The target was an anti-sigma-factor antagonist from Geodermatophilus.

Target sequence: MPVLSWDAAGPRHGGPQSFQVRIDLVGCRVDLAGHLDRRTVHLLHDAISTLLLTDGDTWVVDASHVTACDPAGIRGLGTAYRRALRHDRRLGLTGAPPFLHQELIRLRLDHHLLDGDRAATVPDPLSV

Starting binder sequence: LRRRERRRRLERIARSVVRRLRRRDRRRRAAAGGDDEDANIHFDYYRRGSSIIIYIPLSAQLQ

Predicted structure:
Amino acid sequence: MPVLSWDAAGPRHGGPQSFQVRIDLVGCRVDLAGHLDRRTVHLLHDAISTLLLTDGDTWVVDASHVTACDPAGIRGLGTAYRRALRHDRRLGLTGAPPFLHQELIRLRLDHHLLDGDRAATVPDPLSV
Amino acid sequence: LRRRERRRRLERIARSVVRRLRRRDRRRRAAAGGDDEDANIHFDYYRRGSSIIIYIPLSAQLQ
């Protein structure tokens, strides 16, 4: 049924054209797989809207299975970050492949989203 | 809070989201000339360990 591995121990099959989103409501985590682009970015936004219905305040988007991302997808990540921030939530991006990392730098999102990569070890609440 | 009550709330959220996504997918296919033939498939949620997972496959997306 799922064509991509989402568990850390699962095999990598890199499903060809499939783009999938998995939302972990308890962990406040969104796993992306495949191509994040103009045709699929709305699914990322669906996931963000879903997390807004929860009371979790620290969210992670896992991009380790993203195999391609066009400018609309990159901007969608920025939009997702700003939506979370606007609603007093923290969104971080983890597992970004090198090509995506470079594009995040171009949009000046690396300081916020990739710090979320380190924000899995986020400072205690006093660092507010 | 109580773990059971929190899980129940999250499951209600999951169900509501899946319902909304299925409805949007039906409208989208209807606008493209479909008539709900594939409406029953793509979005679901399930429990995995202590988590509740919403799954959004893209195979129904156009390209």

All structures and binding effects described here were predicted by computation, not measured.

## Variant 1: Q61E

The binder's loop residue Q61, which grazed target R39 and H42, was replaced with glutamate. As far as binding goes, the replacement was predicted to be neutral, and the starting sequence remained the working design. The binder shifted, and E61 only brushed target P16, forming no salt bridge with R39.

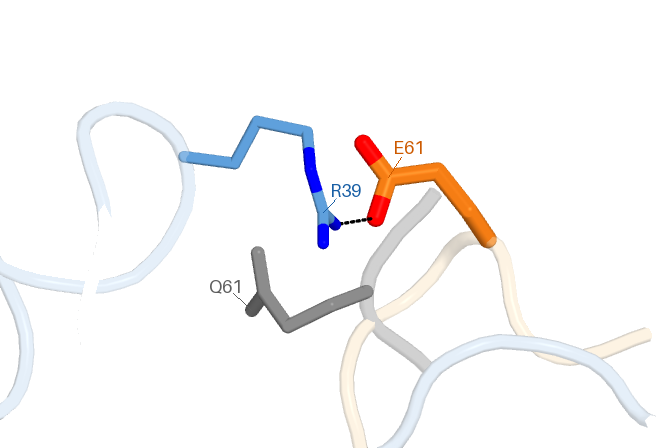
Q61E with target R39, the old binder overlaid on the new pose; the old side chain is gray, the new one orange and the target blue. These views use one predicted model apiece and draw its polar contacts as dashes; the text goes by what most predictions agree on, which may be fewer bonds.

## Variant 2: Q61L

The same glutamine, lightly touching target R39 and H42, became leucine. Were the binder to take on Q61L, no change in binding would be expected, and it was not kept. L61 lay against target L43, but this hydrophobic contact apparently added little from a loop.

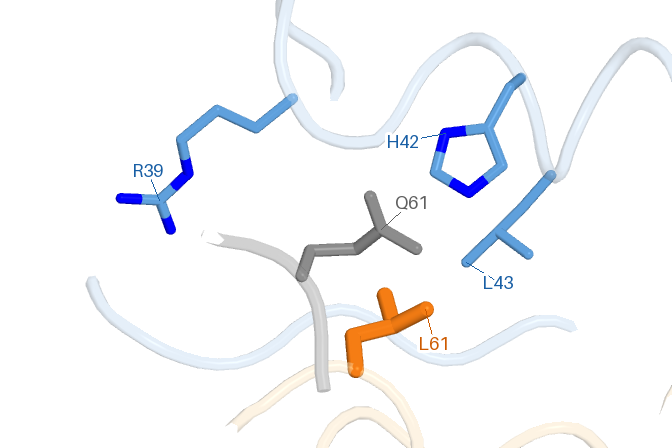
Q61L with target R39, H42 and L43.

## Variant 3: L58F

L58, in the binder's second strand, made a backbone hydrogen bond with target F19 and rested against F19, T40 and L43. It was replaced with phenylalanine. The predicted binding verdict was favorable, and this variant became the working design. F58 kept the same partners, so the larger aromatic side chain probably filled this mostly hydrophobic site better.

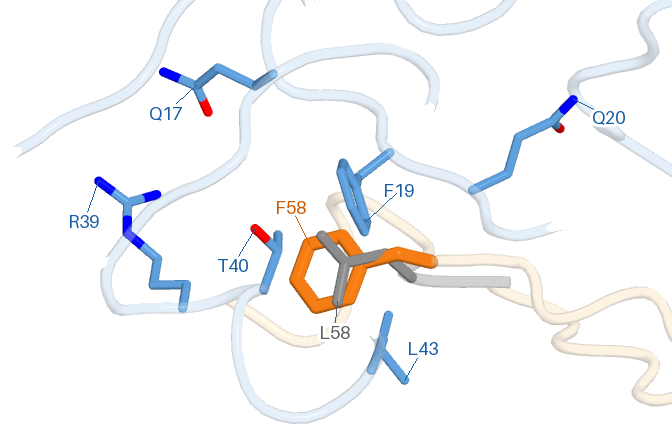
L58F with target Q17, F19, Q20, R39, T40 and L43.

## Variant 4: L62P

Binder L62, a loop residue with no persistent target contact, became proline. The variant was predicted to bind as well as the working design and was not adopted. P62 also stayed clear of the target, which likely explained the tolerance.

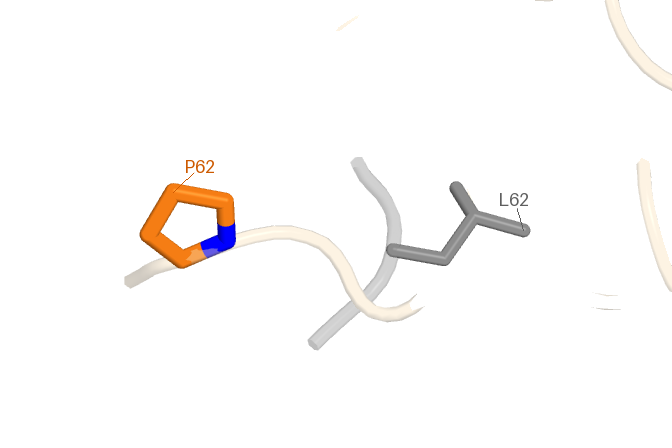
L62P, with the old binder overlaid on the new pose and no target residue near enough to draw.

## Variant 5: I53T

Binder I53, in the second strand, lay against target R22 and D24 and was replaced with threonine. For predicted binding, this was detrimental, and it was rejected. T53 retained R22 but lost D24, while binder I13 gained contact with target T54. The smaller, more polar side chain may have covered the target strand less well in this background.

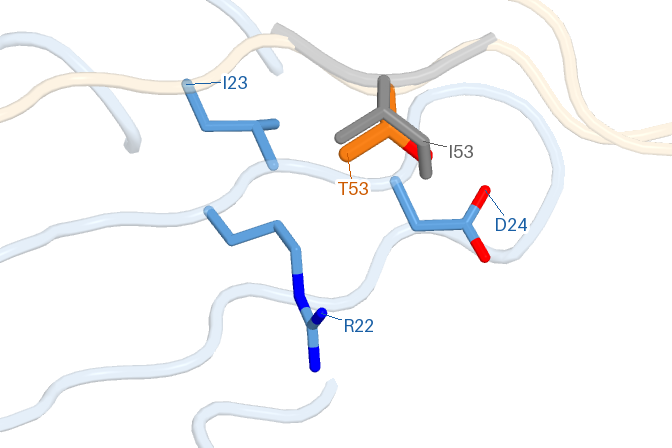
I53T with target R22, I23 and D24.

## Variant 6: S51N

Binder S51, in the same strand, hydrogen-bonded to target D24 and touched V26. It became asparagine. The computed result was a loss of binding, so serine stayed. N51 kept the hydrogen bond but leaned on D24 instead of V26, which binder I52 now touched. The compact serine probably fitted better between these target residues.

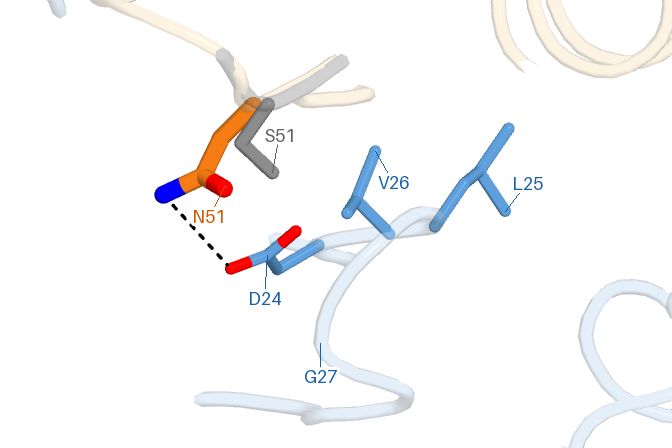
S51N with target D24, L25, V26 and G27.

## Variant 7: H42E

The binder's own H42, in its first strand, had no lasting target contact and was replaced with glutamate. The predicted verdict was neutral, and the working design was unchanged. E42 found no steady partner either, so its charge presumably mattered little.

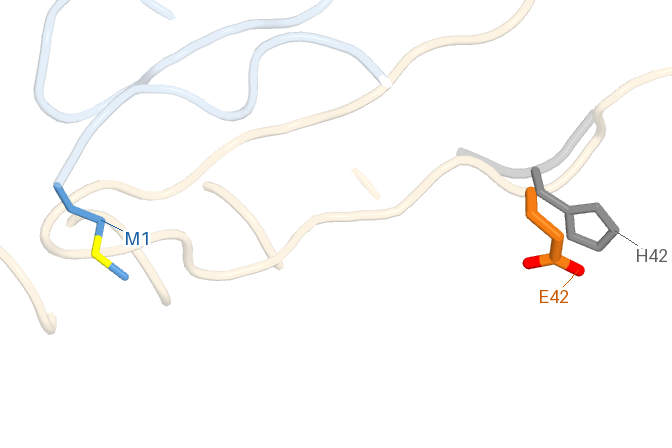
Binder replacement H42E with target M1.

## Variant 8: R9E

R9, in the binder's first helix, hydrogen-bonded to the backbone of target L53 and became glutamate. The variant was modelled as an equally effective binder and was not kept. E9 made no persistent contact, suggesting that the hydrogen bond was dispensable.

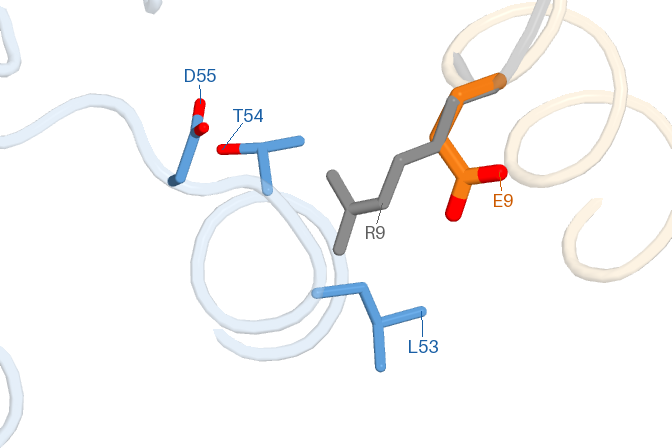
R9E with target L53, T54 and D55.

## Variant 9: R48E

Binder R48, in the first strand, had no stable target contact in the working design and was replaced with glutamate. The predicted effect on binding was neutral, and arginine was retained. The binder moved, and E48 formed a salt bridge with target R22. The cost of stripping water from both charges may have offset their attraction.

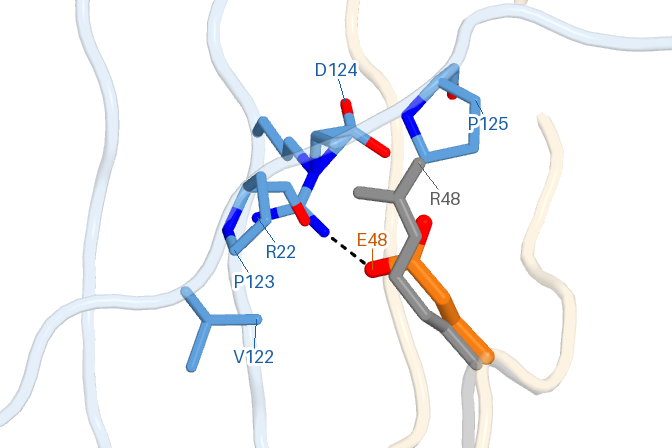
R48E with target R22 and V122 to P125, the old binder overlaid on the new pose.

## Variant 10: I52M

Binder I52, in the second strand, met target L25 through both a backbone hydrogen bond and its side chain. It became methionine. No change in binding was predicted, and the replacement was set aside. M52 preserved both interactions, so either hydrophobic shape seemed adequate.

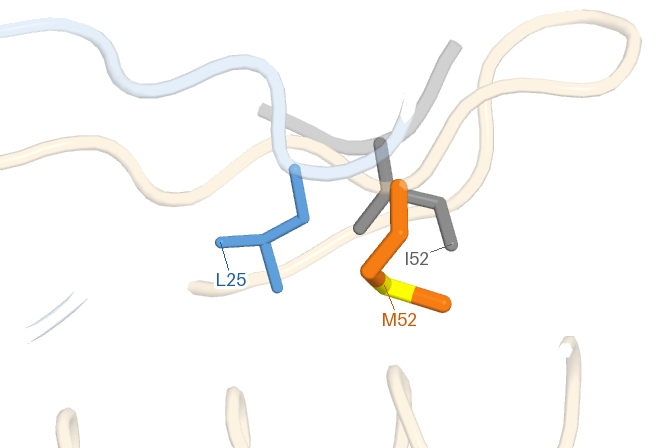
I52M with target L25.

## Variant 11: I54E

Binder I54, further along that strand, made a backbone hydrogen bond with target I23 and nestled against I23 and L25. It was replaced with glutamate. The predicted verdict was unfavorable, and the variant was discarded.

The binder shifted, and E54 left those partners for a salt bridge with target R22. Binder S51 lost its hydrogen bond to target D24, and binder I52 lost its hold on target L25. New contacts from binder I13, I41 and F43 to target L25, Q17 and F19, respectively, did not compensate. The hydrophobic site probably could not accommodate a charge, which disrupted the strand pairing.

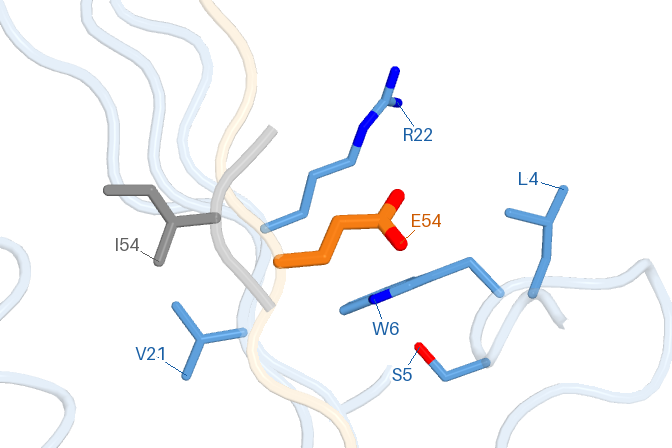
I54E with target L4, S5, W6, V21 and R22, the old binder overlaid on the new pose.

## Variant 12: L10I

L10, in the binder's first helix, sat against target L25, V26 and T54 and became isoleucine. This variant was predicted to be a weaker binder than the working design and was rejected. I10 no longer reached T54, the binder moved, and its I52 lost side-chain contact with target L25. Branching nearer the backbone likely spoiled the fit.

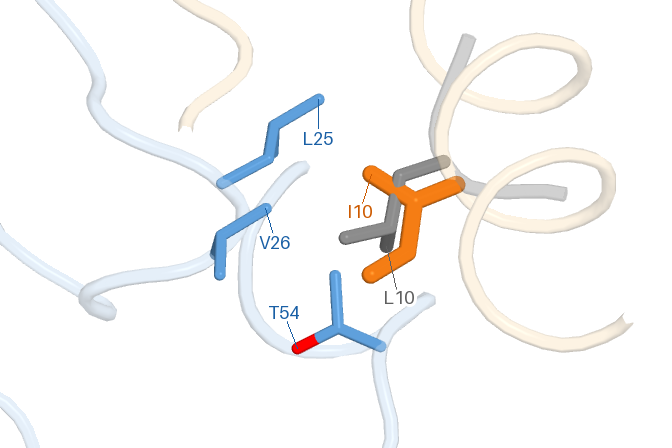
L10I with target L25, V26 and T54.

## Variant 13: P57K

Binder P57, in the second strand, only skimmed target F19, Q20 and L43. It was replaced with lysine. For predicted binding, this was highly beneficial, and the variant, carrying L58F as well, became the working design.

K57 lay along target Q20, and binder A60 gained a backbone hydrogen bond with target Q17. Binder I41 also reached target L43, and binder D38 formed a salt bridge with target R39. Proline lacks a backbone NH and fits poorly in strands, so its removal probably let the pairing extend. Lysine's own contribution could not be separated from that effect.

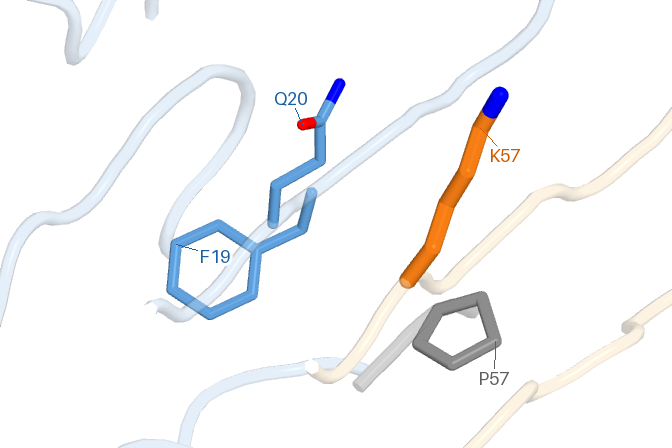
P57K with target F19 and Q20.

## Variant 14: Q61E

Binder Q61, now without a steady target contact, was again replaced with glutamate. No change in binding was expected from this variant, and it was not adopted. E61 also lacked a partner, consistent with a peripheral loop position.

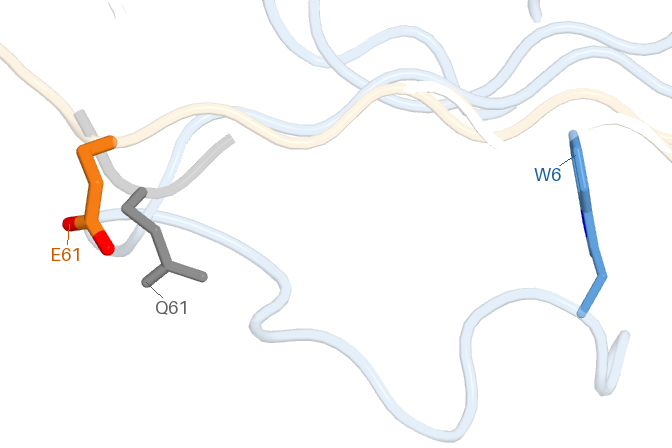
Q61E with target W6.

## Variant 15: I53T

Binder I53, still resting on target R22 and D24, became threonine, this time alongside K57. The predicted verdict was neutral, and isoleucine stayed. T53 only grazed target R22, I23 and D24, while binder Y55 gained contact with R22. That contact, or the extended strand pairing, may have cushioned a replacement that had earlier lowered predicted binding.

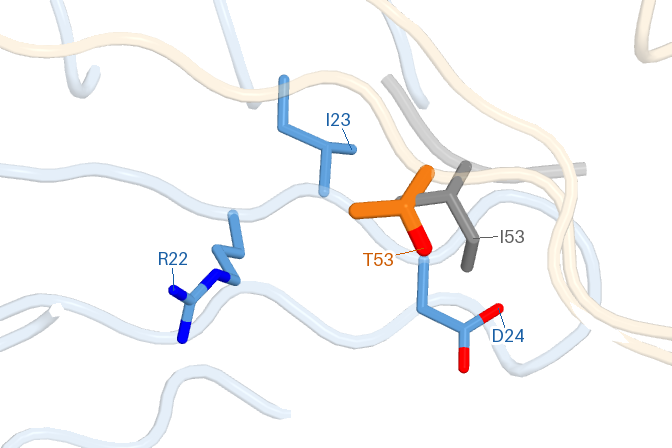
I53T with target R22, I23 and D24.

## Variant 16: L62P

Binder L62, which still had no lasting target contact, was again changed to proline. The variant was computed to bind about as well as the working design and was not kept. P62 brushed target P16, apparently too lightly to matter.

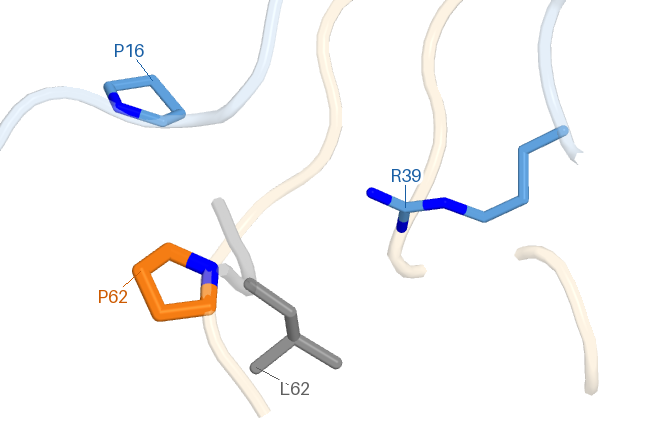
L62P with target P16 and R39.

## Variant 17: D35G

Binder D35, a loop residue with no persistent target contact, became glycine. Its predicted effect on binding was neutral, leaving the working design unchanged. G35 made no contact either. The salt bridge between binder D38 and target R39 disappeared, suggesting that it contributed little to the gain from P57K.

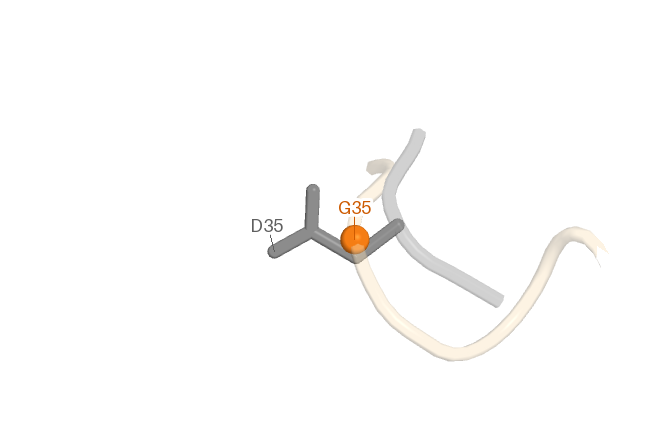
D35G, with the old binder overlaid on the new pose and no target residue near enough to draw.

## Variant 18: S50G

Binder S50, in the loop before the second strand, lightly touched target V26 and was replaced with glycine. The modelled result was no change in binding, and serine was retained. G50 still grazed V26, and binder S51 gained a hydrogen bond to that residue's backbone, while binder D38 lost its salt bridge with target R39. These changes may have been minor or may have cancelled out.

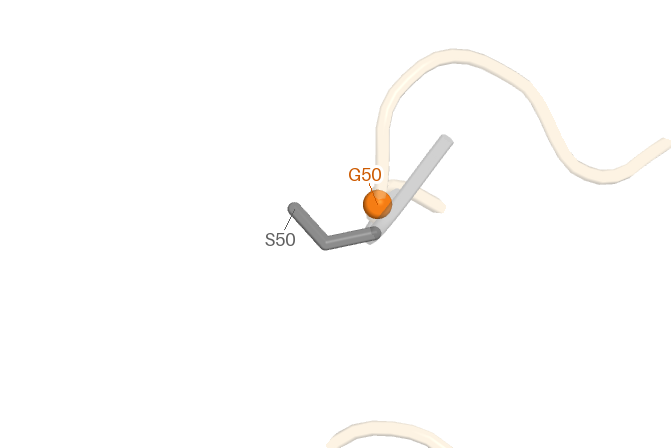
S50G, with no target residue near enough to draw.

## Variant 19: R7L

R7, in the binder's first helix, had no stable target contact and became leucine. The predicted verdict was neutral, and the replacement was not carried forward. L7 just reached target V26, probably burying too little surface to help.

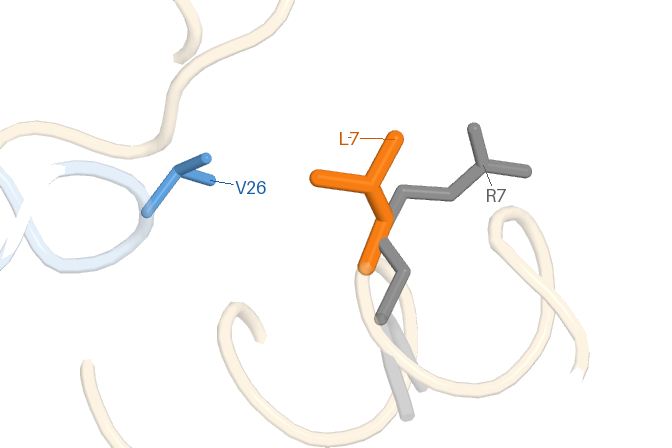
R7L with target V26.

## Best design and target preferences

The best design carried L58F and P57K. It was predicted to bind far better than the starting sequence, with a confidently modelled interface.

Final binder sequence: LRRRERRRRLERIARSVVRRLRRRDRRRRAAAGGDDEDANIHFDYYRRGSSIIIYIKFSAQLQ

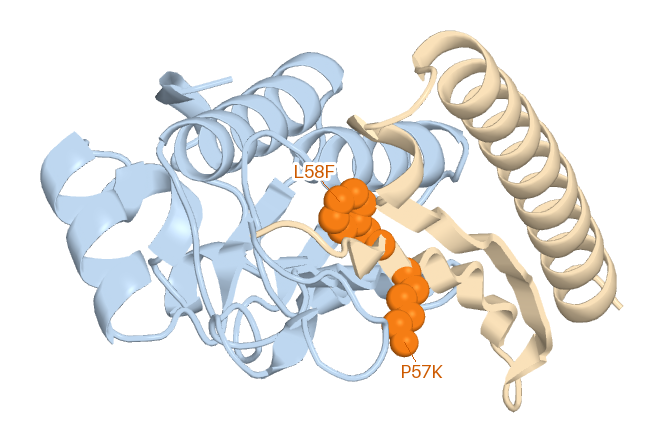
The final complex, with the target pale blue, the binder pale orange and side chains that differ from the start as orange spheres.

The predictions favored a continuous binder strand paired with the target, with backbone hydrogen bonds from binder positions 52, 54, 56, 58 and 60 to target L25, I23, V21, F19 and Q17. Hydrophobic side chains suited the first four positions, notably isoleucine at 54 and phenylalanine at 58, while 52 also accepted methionine. Lysine was strongly preferred to proline at 57, and serine to asparagine at 51. Isoleucine was the safer choice at 53.

In the binder's helix, the predictions favored leucine at 10, against target L25, V26 and T54. Binder I13, V17, L21 and R24 continued the interface along target L53, T50 and D46 but were not varied. Peripheral salt bridges and the loop replacements tried made little predicted difference. The features to avoid were proline within the pairing strand, a negative charge at 54, and side chains that disturbed the close fit around target L25 and V26.